# Nanobody changes against the bacterial toxin YdaT domain-containing protein

The target is the bacterial toxin YdaT domain-containing protein from Enterobacteriaceae.

Target sequence: MFAHQSVSRKTDCDISHEDIRCAVRGWAASEGGQEAVAIMIVNAWKAHGSAGLKLPDDTARQKQKIFRWLDGDSPRYREYIRILTPAILDVLPVEFRNRVIAPDLKMLLVTTGMKETSEAIQAVAMDAPEHQKLKEISEGIISMFRLDPSLISPLMDMVTMTLGIV

Starting nanobody, numbered sequentially along its chain: DVQLQESGGGLVQAGGSLRLSCAASGSISSFRITGWWRQAPGKEREFVARINRYGDTHLADSVKGRFTISIDSAENTLALQMNRLKPEDTAVYYCFALNTKMYWGQGTQVTVSS

The predicted pose of the binder on its target:
């Protein structure tokens, strides 16, 4: 929790057009195409209130416009993407989203995870007192969950099933 | 084929509180965005609040400081805590959830008497 508060995060107005373009292009590549990505962006924009833009009802034309705006460099296209950016950030997968809003966050989470996991292992290897082992192991586990918070619930289920804990 | 079911609506005096819940037939945490819209009689549907799967929230200016939106993963529900209710909050409140499709609940009536 507190580690996230120490990381500098960009606001929507600080986010560059290039950062959003790269994140959305990477996302589209991981999905195998642009149409599903465009549909999710438009639906998120509708969930935000459909303000500031005019988009056609047709999904193919929506896709064409959004990716033309992303790929373009005109001030008008940059403004259209700026308007969409809050919606895009809500639906971007965590790996692409973090590249945009918290470019230092990924490195911080990875570095912290490596440190806390190493400290947990060292506490066991050195036969540290029980309370210190509990502290260090819990911090190591928490740091792993912070790498992708969307996985916390399913990971907890998998761990409890695997260890036989109810 | 997601179904959303609101609960917790009712009649309350001005200044009072209500807590709305929305249950989903699937996992509520699997959606990218969840939230609430409302529609007063004779008015267009109006945004109230949303929460994304990272826990980021956004509330309409008219309800900021009075309403709180949250996800309860243990109960698999989306919640809207409504405090210091005003007669102007009287509306049908709709739950929504988004992944590749946008799903809506049937609505729950909230009535705030003066």
């Amino acid at each position: 929790m507190f580690a996230h508060q120490s990381v500098s995060r960009k606001t929507d107005c600080d986010i560059s057009h290039e950062d959003i373009r790269c994140a959305v292009r990477g996302w589209a590549a991981s999905e195998g195409g642009q149409e599903a990505v465009a549909i999710m962006i438009v639906n998120a924009w509708k969930a935000h209130g459909s303000a500031g833009l005019k988009l056609p009802d047709d999904t193919a034309r929506q896709k064409q416009k959004i990716f033309r705006w992303l790929d373009g460099d005109s001030p008008r296209y940059r403004e259209y993407i700026r308007i969409l950016t809050p919606a895009i950030l809500d639906v971007l997968p965590v790996e692409f989203r973090n590249r945009v809003i918290a470019p230092d966050l990924k490195m911080l989470l990875v570095t912290t995870g490596m440190k806390e996991t190493s400290e947990a292992i060292q506490a066991v290897a050195m036969d540290a007192p029980e309370h210190q082992k509990l502290k260090e192991i819990s911090e190591g586990i928490i740091s792993m969950f912070r790498l992708d918070p969307s996985l916390i619930s399913p990971l907890m289920d998998m761990v409890t099933m695997t260890l036989g804990i109810v | 084929d997601v179904q959303l079911q609101e609960s917790g609506g009712g009649l309350v005096q001005a200044g009072g509180s209500l807590r709305l819940s929305c249950a989903a037939s699937g996992s509520i945490s699997s959606f990218r965005i969840t939230g609430w819209w409302r529609q007063a009689p004779g008015k267009e549907r109006e945004f109230v609040a949303r929460i994304n799967r990272y826990g980021d929230t956004h509330l309409a200016d008219s309800v900021k400081g009075r309403f709180t939106i949250s996800i309860d993963s243990a109960e698999n529900t989306l919640a809207l805590q409504m405090n210091r209710l005003k007669p102007e909050d009287t509306a049908v409140y709709y739950c929504f959830a988004l992944n590749t499709k946008m799903y809506w609940g049937q609505g729950t009536q909230v009535t705030v008497s003066s």

Every structure and outcome here is a computed prediction, and none rests on a measurement.

## L to S at position 98

What happens when CDR3 takes L to S at position 98?

Result: Predicted binding is weaker, so the starting design remains the running best. The binder's L98 rests against N43 and A44 on a target helix, whereas the variant cannot be placed reliably. Small, polar serine probably leaves too little hydrophobic surface to cover this patch.

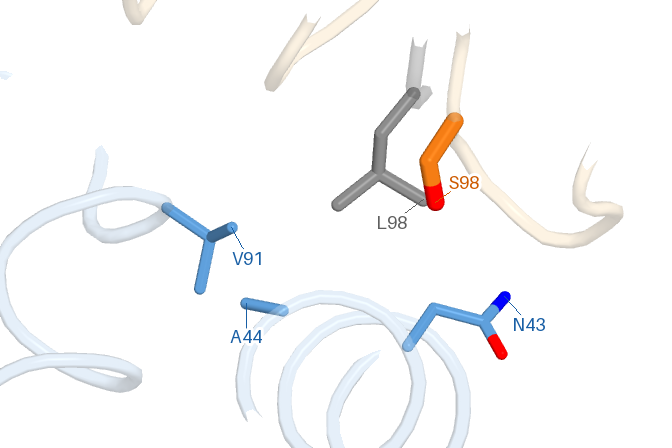
L to S at position 98 near target N43, A44 and V91, with the old side chain gray, the new one orange and target residues blue. Throughout, dashed lines are the polar contacts of just the one model drawn; the discussion ignores those that don't recur across predictions.

## R to S at position 32 and R to L at position 50

How does the binder fare with R to S at position 32 in CDR1 and R to L at position 50 in CDR2?

Result: Predicted affinity falls sharply, and both arginines stay. The binder's R32 lies against target M40 and V91 and hydrogen-bonds to the V91 backbone. Its R50 hydrogen-bonds to target H48 and forms a salt bridge with D90. The variant has no dependable modelled position, and the loss cannot be assigned to either change alone.

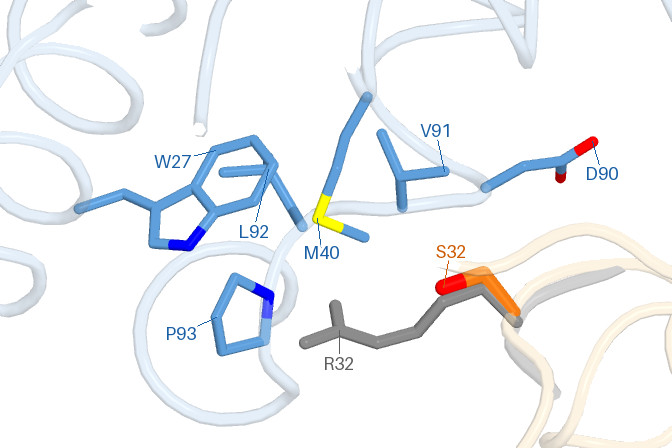
R to S at position 32, with the variant laid onto the earlier pose, near target M40, V91 and L92.

## T to Y at position 100

What does T to Y at position 100, in CDR3, do?

Result: Predicted binding is stronger, and this variant becomes the running best. Threonine touches target M40 and makes a backbone hydrogen bond to N43. Tyrosine keeps both contacts, adds packing against target A36 and hydrogen-bonds to E31 in a target loop. A ring tipped with a hydroxyl seems well suited to a hydrophobic patch bordered by an acid.

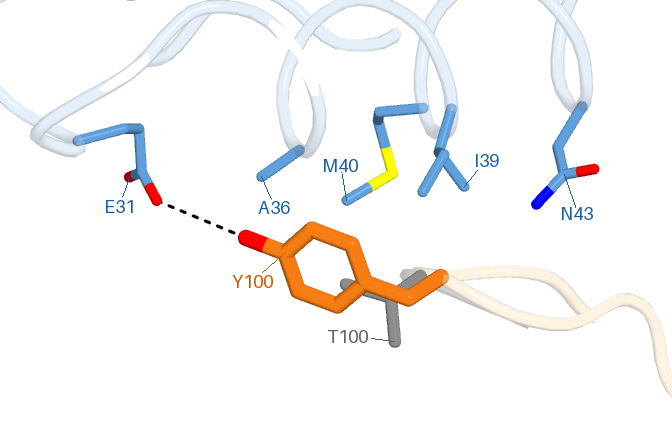
T to Y at position 100 beside target E31, A36, M40 and N43.

## K to H at position 101

What follows from K to H at position 101, also in CDR3?

Result: Predicted affinity is about level, and K101 stays. Lysine and histidine each only graze target N43, which probably explains why the choice matters little. The binder's I33 loses its contact with target V91 at no evident cost.

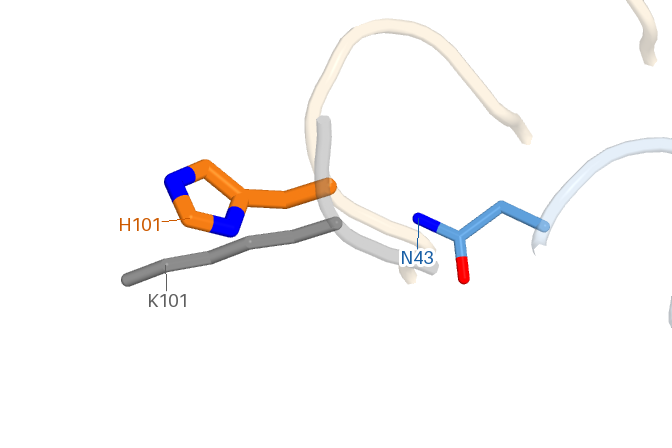
K to H at position 101 beside target N43.

## L to I at position 98 and M to Q at position 102

How does CDR3 respond to L to I at position 98 together with M to Q at position 102?

Result: Predicted affinity rises, and both changes enter the running best. Leucine at this stage touches only target N43, while isoleucine covers N43 and A44. Glutamine keeps methionine's contact with target N43 but gives up A47, which the binder's I33 now reaches. A branched hydrophobic residue and a polar neighbor may fit this helix more snugly, though neither change is tested alone.

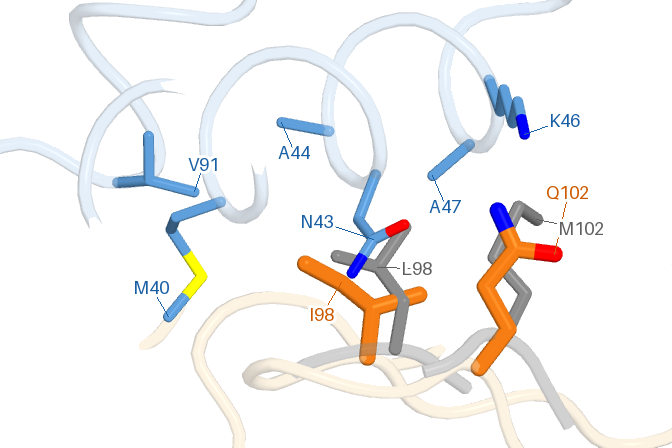
L to I at position 98 and M to Q at position 102 near target N43, A44 and A47.

## Y to E at position 54

What is the effect of Y to E at position 54, in CDR2?

Result: The variant's predicted binding is weaker, so Y54 is retained. Tyrosine hydrogen-bonds to the backbone of target L92 and V94 and lies against V94 and R97. Glutamate merely brushes target D90, V94 and R97, and the binder's I33 loses target A47. An acid might seem a good partner for arginine, but it apparently cannot replace the ring's packing and hydrogen bonds.

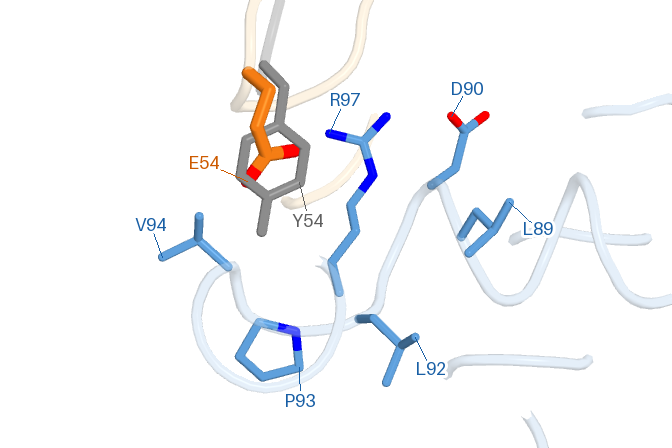
Y to E at position 54 among target D90, L92, V94 and R97.

## Y to N at position 54

And what about Y to N at position 54?

Result: Predicted affinity drops steeply, leaving the running best unchanged. Asparagine touches target V94 but makes neither of tyrosine's backbone hydrogen bonds. The binder's I33 and N52 also lose packing on target A47 and D90, respectively, although its R32 gains a salt bridge with target E31. Both replacements suggest that this site needs tyrosine's reach and flat surface as well as polarity.

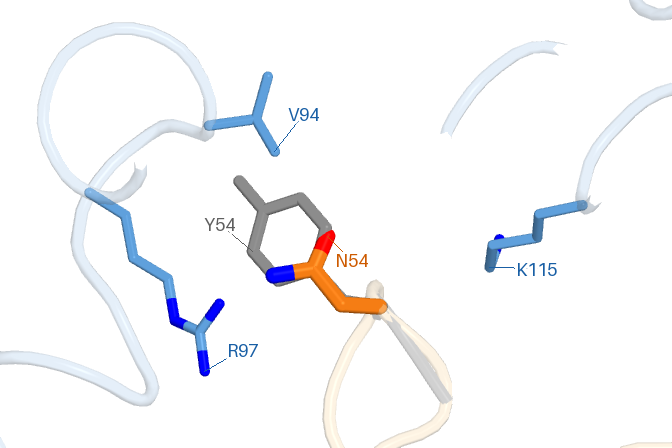
Y to N at position 54, with the old binder laid onto the new pose, near target V94 and R97.

## N to D at position 52

What comes of N to D at position 52, in CDR2?

Result: Predicted binding is far weaker, and N52 stays. The binder's asparagine sits against target D90 and hydrogen-bonds to it, while the variant's placement is uncertain. Aspartate has nearly the same shape, but it cannot normally donate a side-chain hydrogen bond and would probably be repelled by that acid.

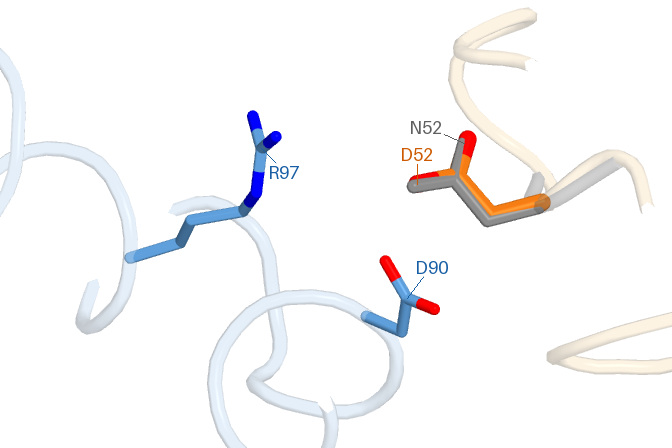
N to D at position 52, with the variant laid onto the earlier pose, near target D90 and R97.

## Y to N at position 100

How does Y to N at position 100 compare with the running best?

Result: There is a large fall in predicted affinity, so Y100 is kept. No trustworthy arrangement of the complex emerges. Asparagine is probably too short and polar to cover target A36 and M40 while reaching E31, as tyrosine does.

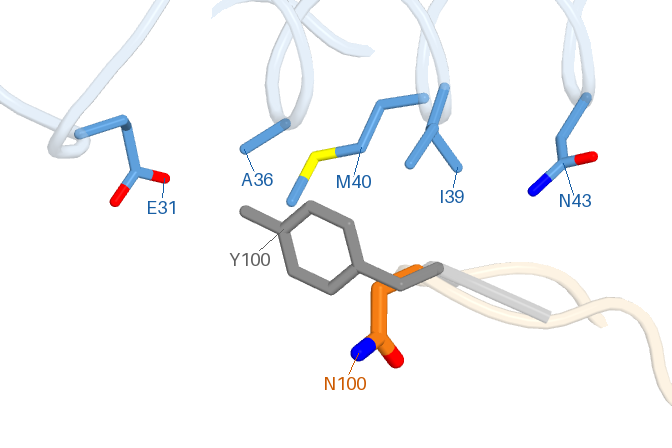
Y to N at position 100 near target E31, A36, M40 and N43.

## N to Y at position 99

What does N to Y at position 99, in CDR3, bring?

Result: Predicted binding is much weaker, and the change is dropped. The binder's N99 hydrogen-bonds through its backbone to target N43, and the variant has no reliable modelled position. Tyrosine could in principle make the same backbone bond, so its bulk may be crowding the site or reshaping the loop.

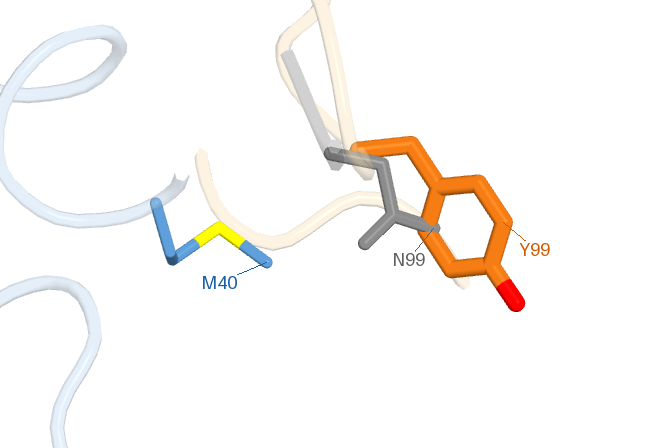
N to Y at position 99, with the variant laid onto the earlier pose, beside target M40.

## D to V at position 56

Where does D to V at position 56, in CDR2, lead?

Result: Predicted affinity falls a long way, so D56 remains. Aspartate forms a salt bridge with R97 on a target helix, whereas uncharged valine scarcely reaches that arginine. Losing the charge pair is the likely cause.

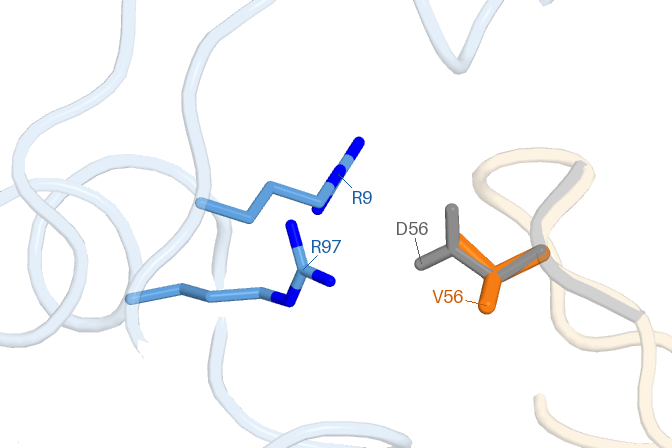
D to V at position 56, with the old binder laid onto the new pose, near target R9 and R97.

## R to Q at position 53

What happens with R to Q at position 53, in CDR2?

Result: Predicted binding is stronger, making this variant the running best. Arginine has no lasting contact with the target, but glutamine hydrogen-bonds to the backbone of target D90. The shorter, neutral side chain plausibly puts an idle position to use. Elsewhere, the binder's R32 gains a salt bridge with target E31, and its Y100 loses the backbone bond to target N43.

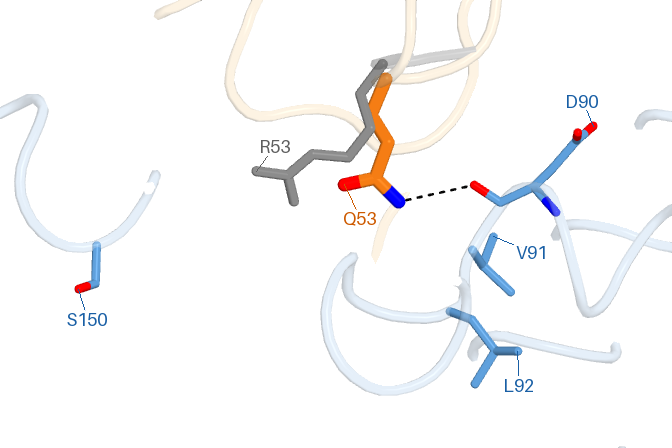
R to Q at position 53 near target D90, V91 and L92.

## N to H at position 99

How does the binder respond to N to H at position 99?

Result: Predicted affinity is far lower, and N99 stays. Histidine keeps the contact that asparagine now has with target M40 but loses the backbone bond to N43. The binder's I33 loses target A47 and V91, and its I98 loses target A44, although its R50 gains a hydrogen bond to the target A47 backbone. As with tyrosine, a ring here may disturb how CDR3 sits.

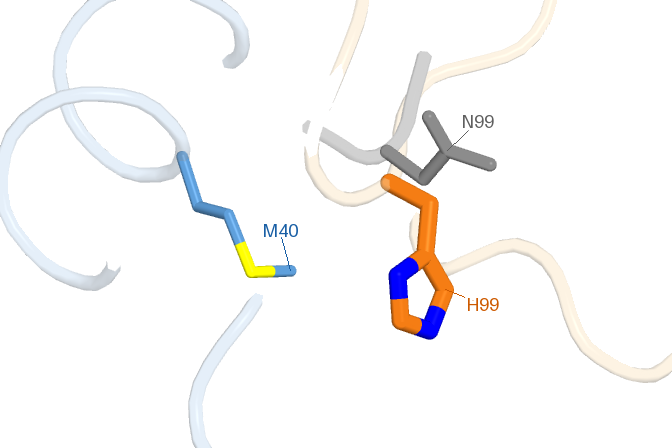
N to H at position 99 beside target M40.

## Q to R at position 53 and Y to T at position 100

What follows from pairing Q to R at position 53 with Y to T at position 100?

Result: Predicted binding is much weaker, and the running best keeps Q53 and Y100. Arginine gives up the bond to the target D90 backbone. Threonine touches target M40 and regains the backbone bond to N43, but loses E31 and A36. The binder's R32 and I33 also lose target E31 and V91, respectively. The loss cannot be divided between the changes, but it agrees with their earlier, separate gains in the opposite direction.

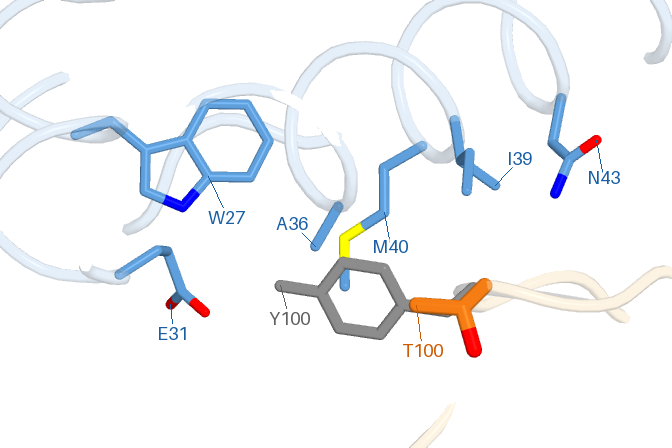
Y to T at position 100 near target E31, A36, M40 and N43.

## R to V at position 32

What is the effect of R to V at position 32, in CDR1?

Result: Predicted affinity holds roughly steady, and R32 is retained. Valine still lies against target M40 and V91, without arginine's salt bridge to E31 or hydrogen bond to the V91 backbone. The binder's Y100 regains its backbone bond to target N43, while its I33 loses target V91. Packing may therefore matter more than charge here, so the earlier loss with both arginines replaced could reflect either serine's small size or the missing R50.

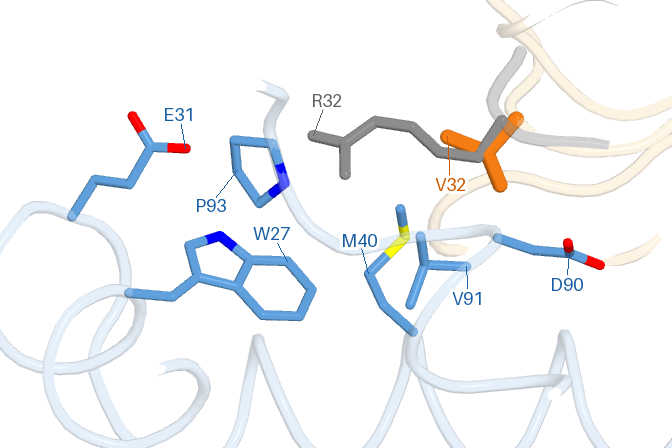
R to V at position 32 near target E31, M40 and V91.

## The final design

The best design overall carries R to Q at position 53, L to I at position 98, T to Y at position 100 and M to Q at position 102. Its predicted binding is far stronger than the starting design's, and its interface is modelled with moderate confidence.

Final sequence: DVQLQESGGGLVQAGGSLRLSCAASGSISSFRITGWWRQAPGKEREFVARINQYGDTHLADSVKGRFTISIDSAENTLALQMNRLKPEDTAVYYCFAINYKQYWGQGTQVTVSS

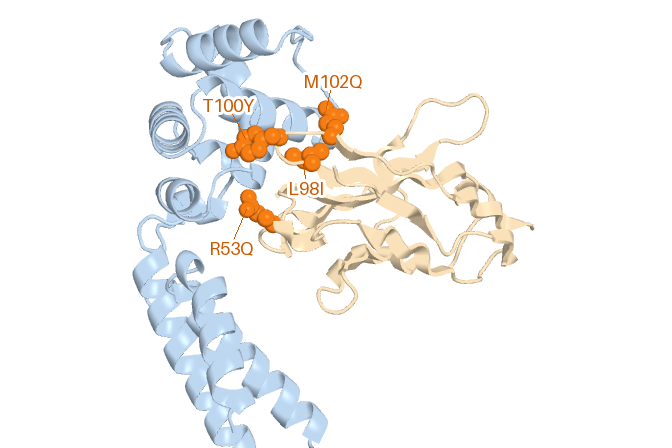
The whole final complex, with the target pale blue, the binder pale orange and side chains that differ from the start as orange spheres.

## What this target wants from a binder

Along the target helix bearing M40, N43 and A44, the predictions favor a CDR3 with compact N99, hydrophobic I98 paired with Q102, and Y100 reaching A36 and E31. Around target D90 to R97, they favor a CDR2 with neutral hydrogen-bond donors at 52 and 53, tyrosine at 54 and an acid at 56.

The binder's I33, R50 and F96 also contact the target, but none is tested alone. Binder position 32 accepts arginine or valine, both of which pack against the target, and position 101 accepts lysine or histidine.

The predictions argue against serine at 98, rings at 99, short polar replacements for the tyrosines at 54 and 100, an acid at 52 facing target D90, and removing the acid that faces target R97.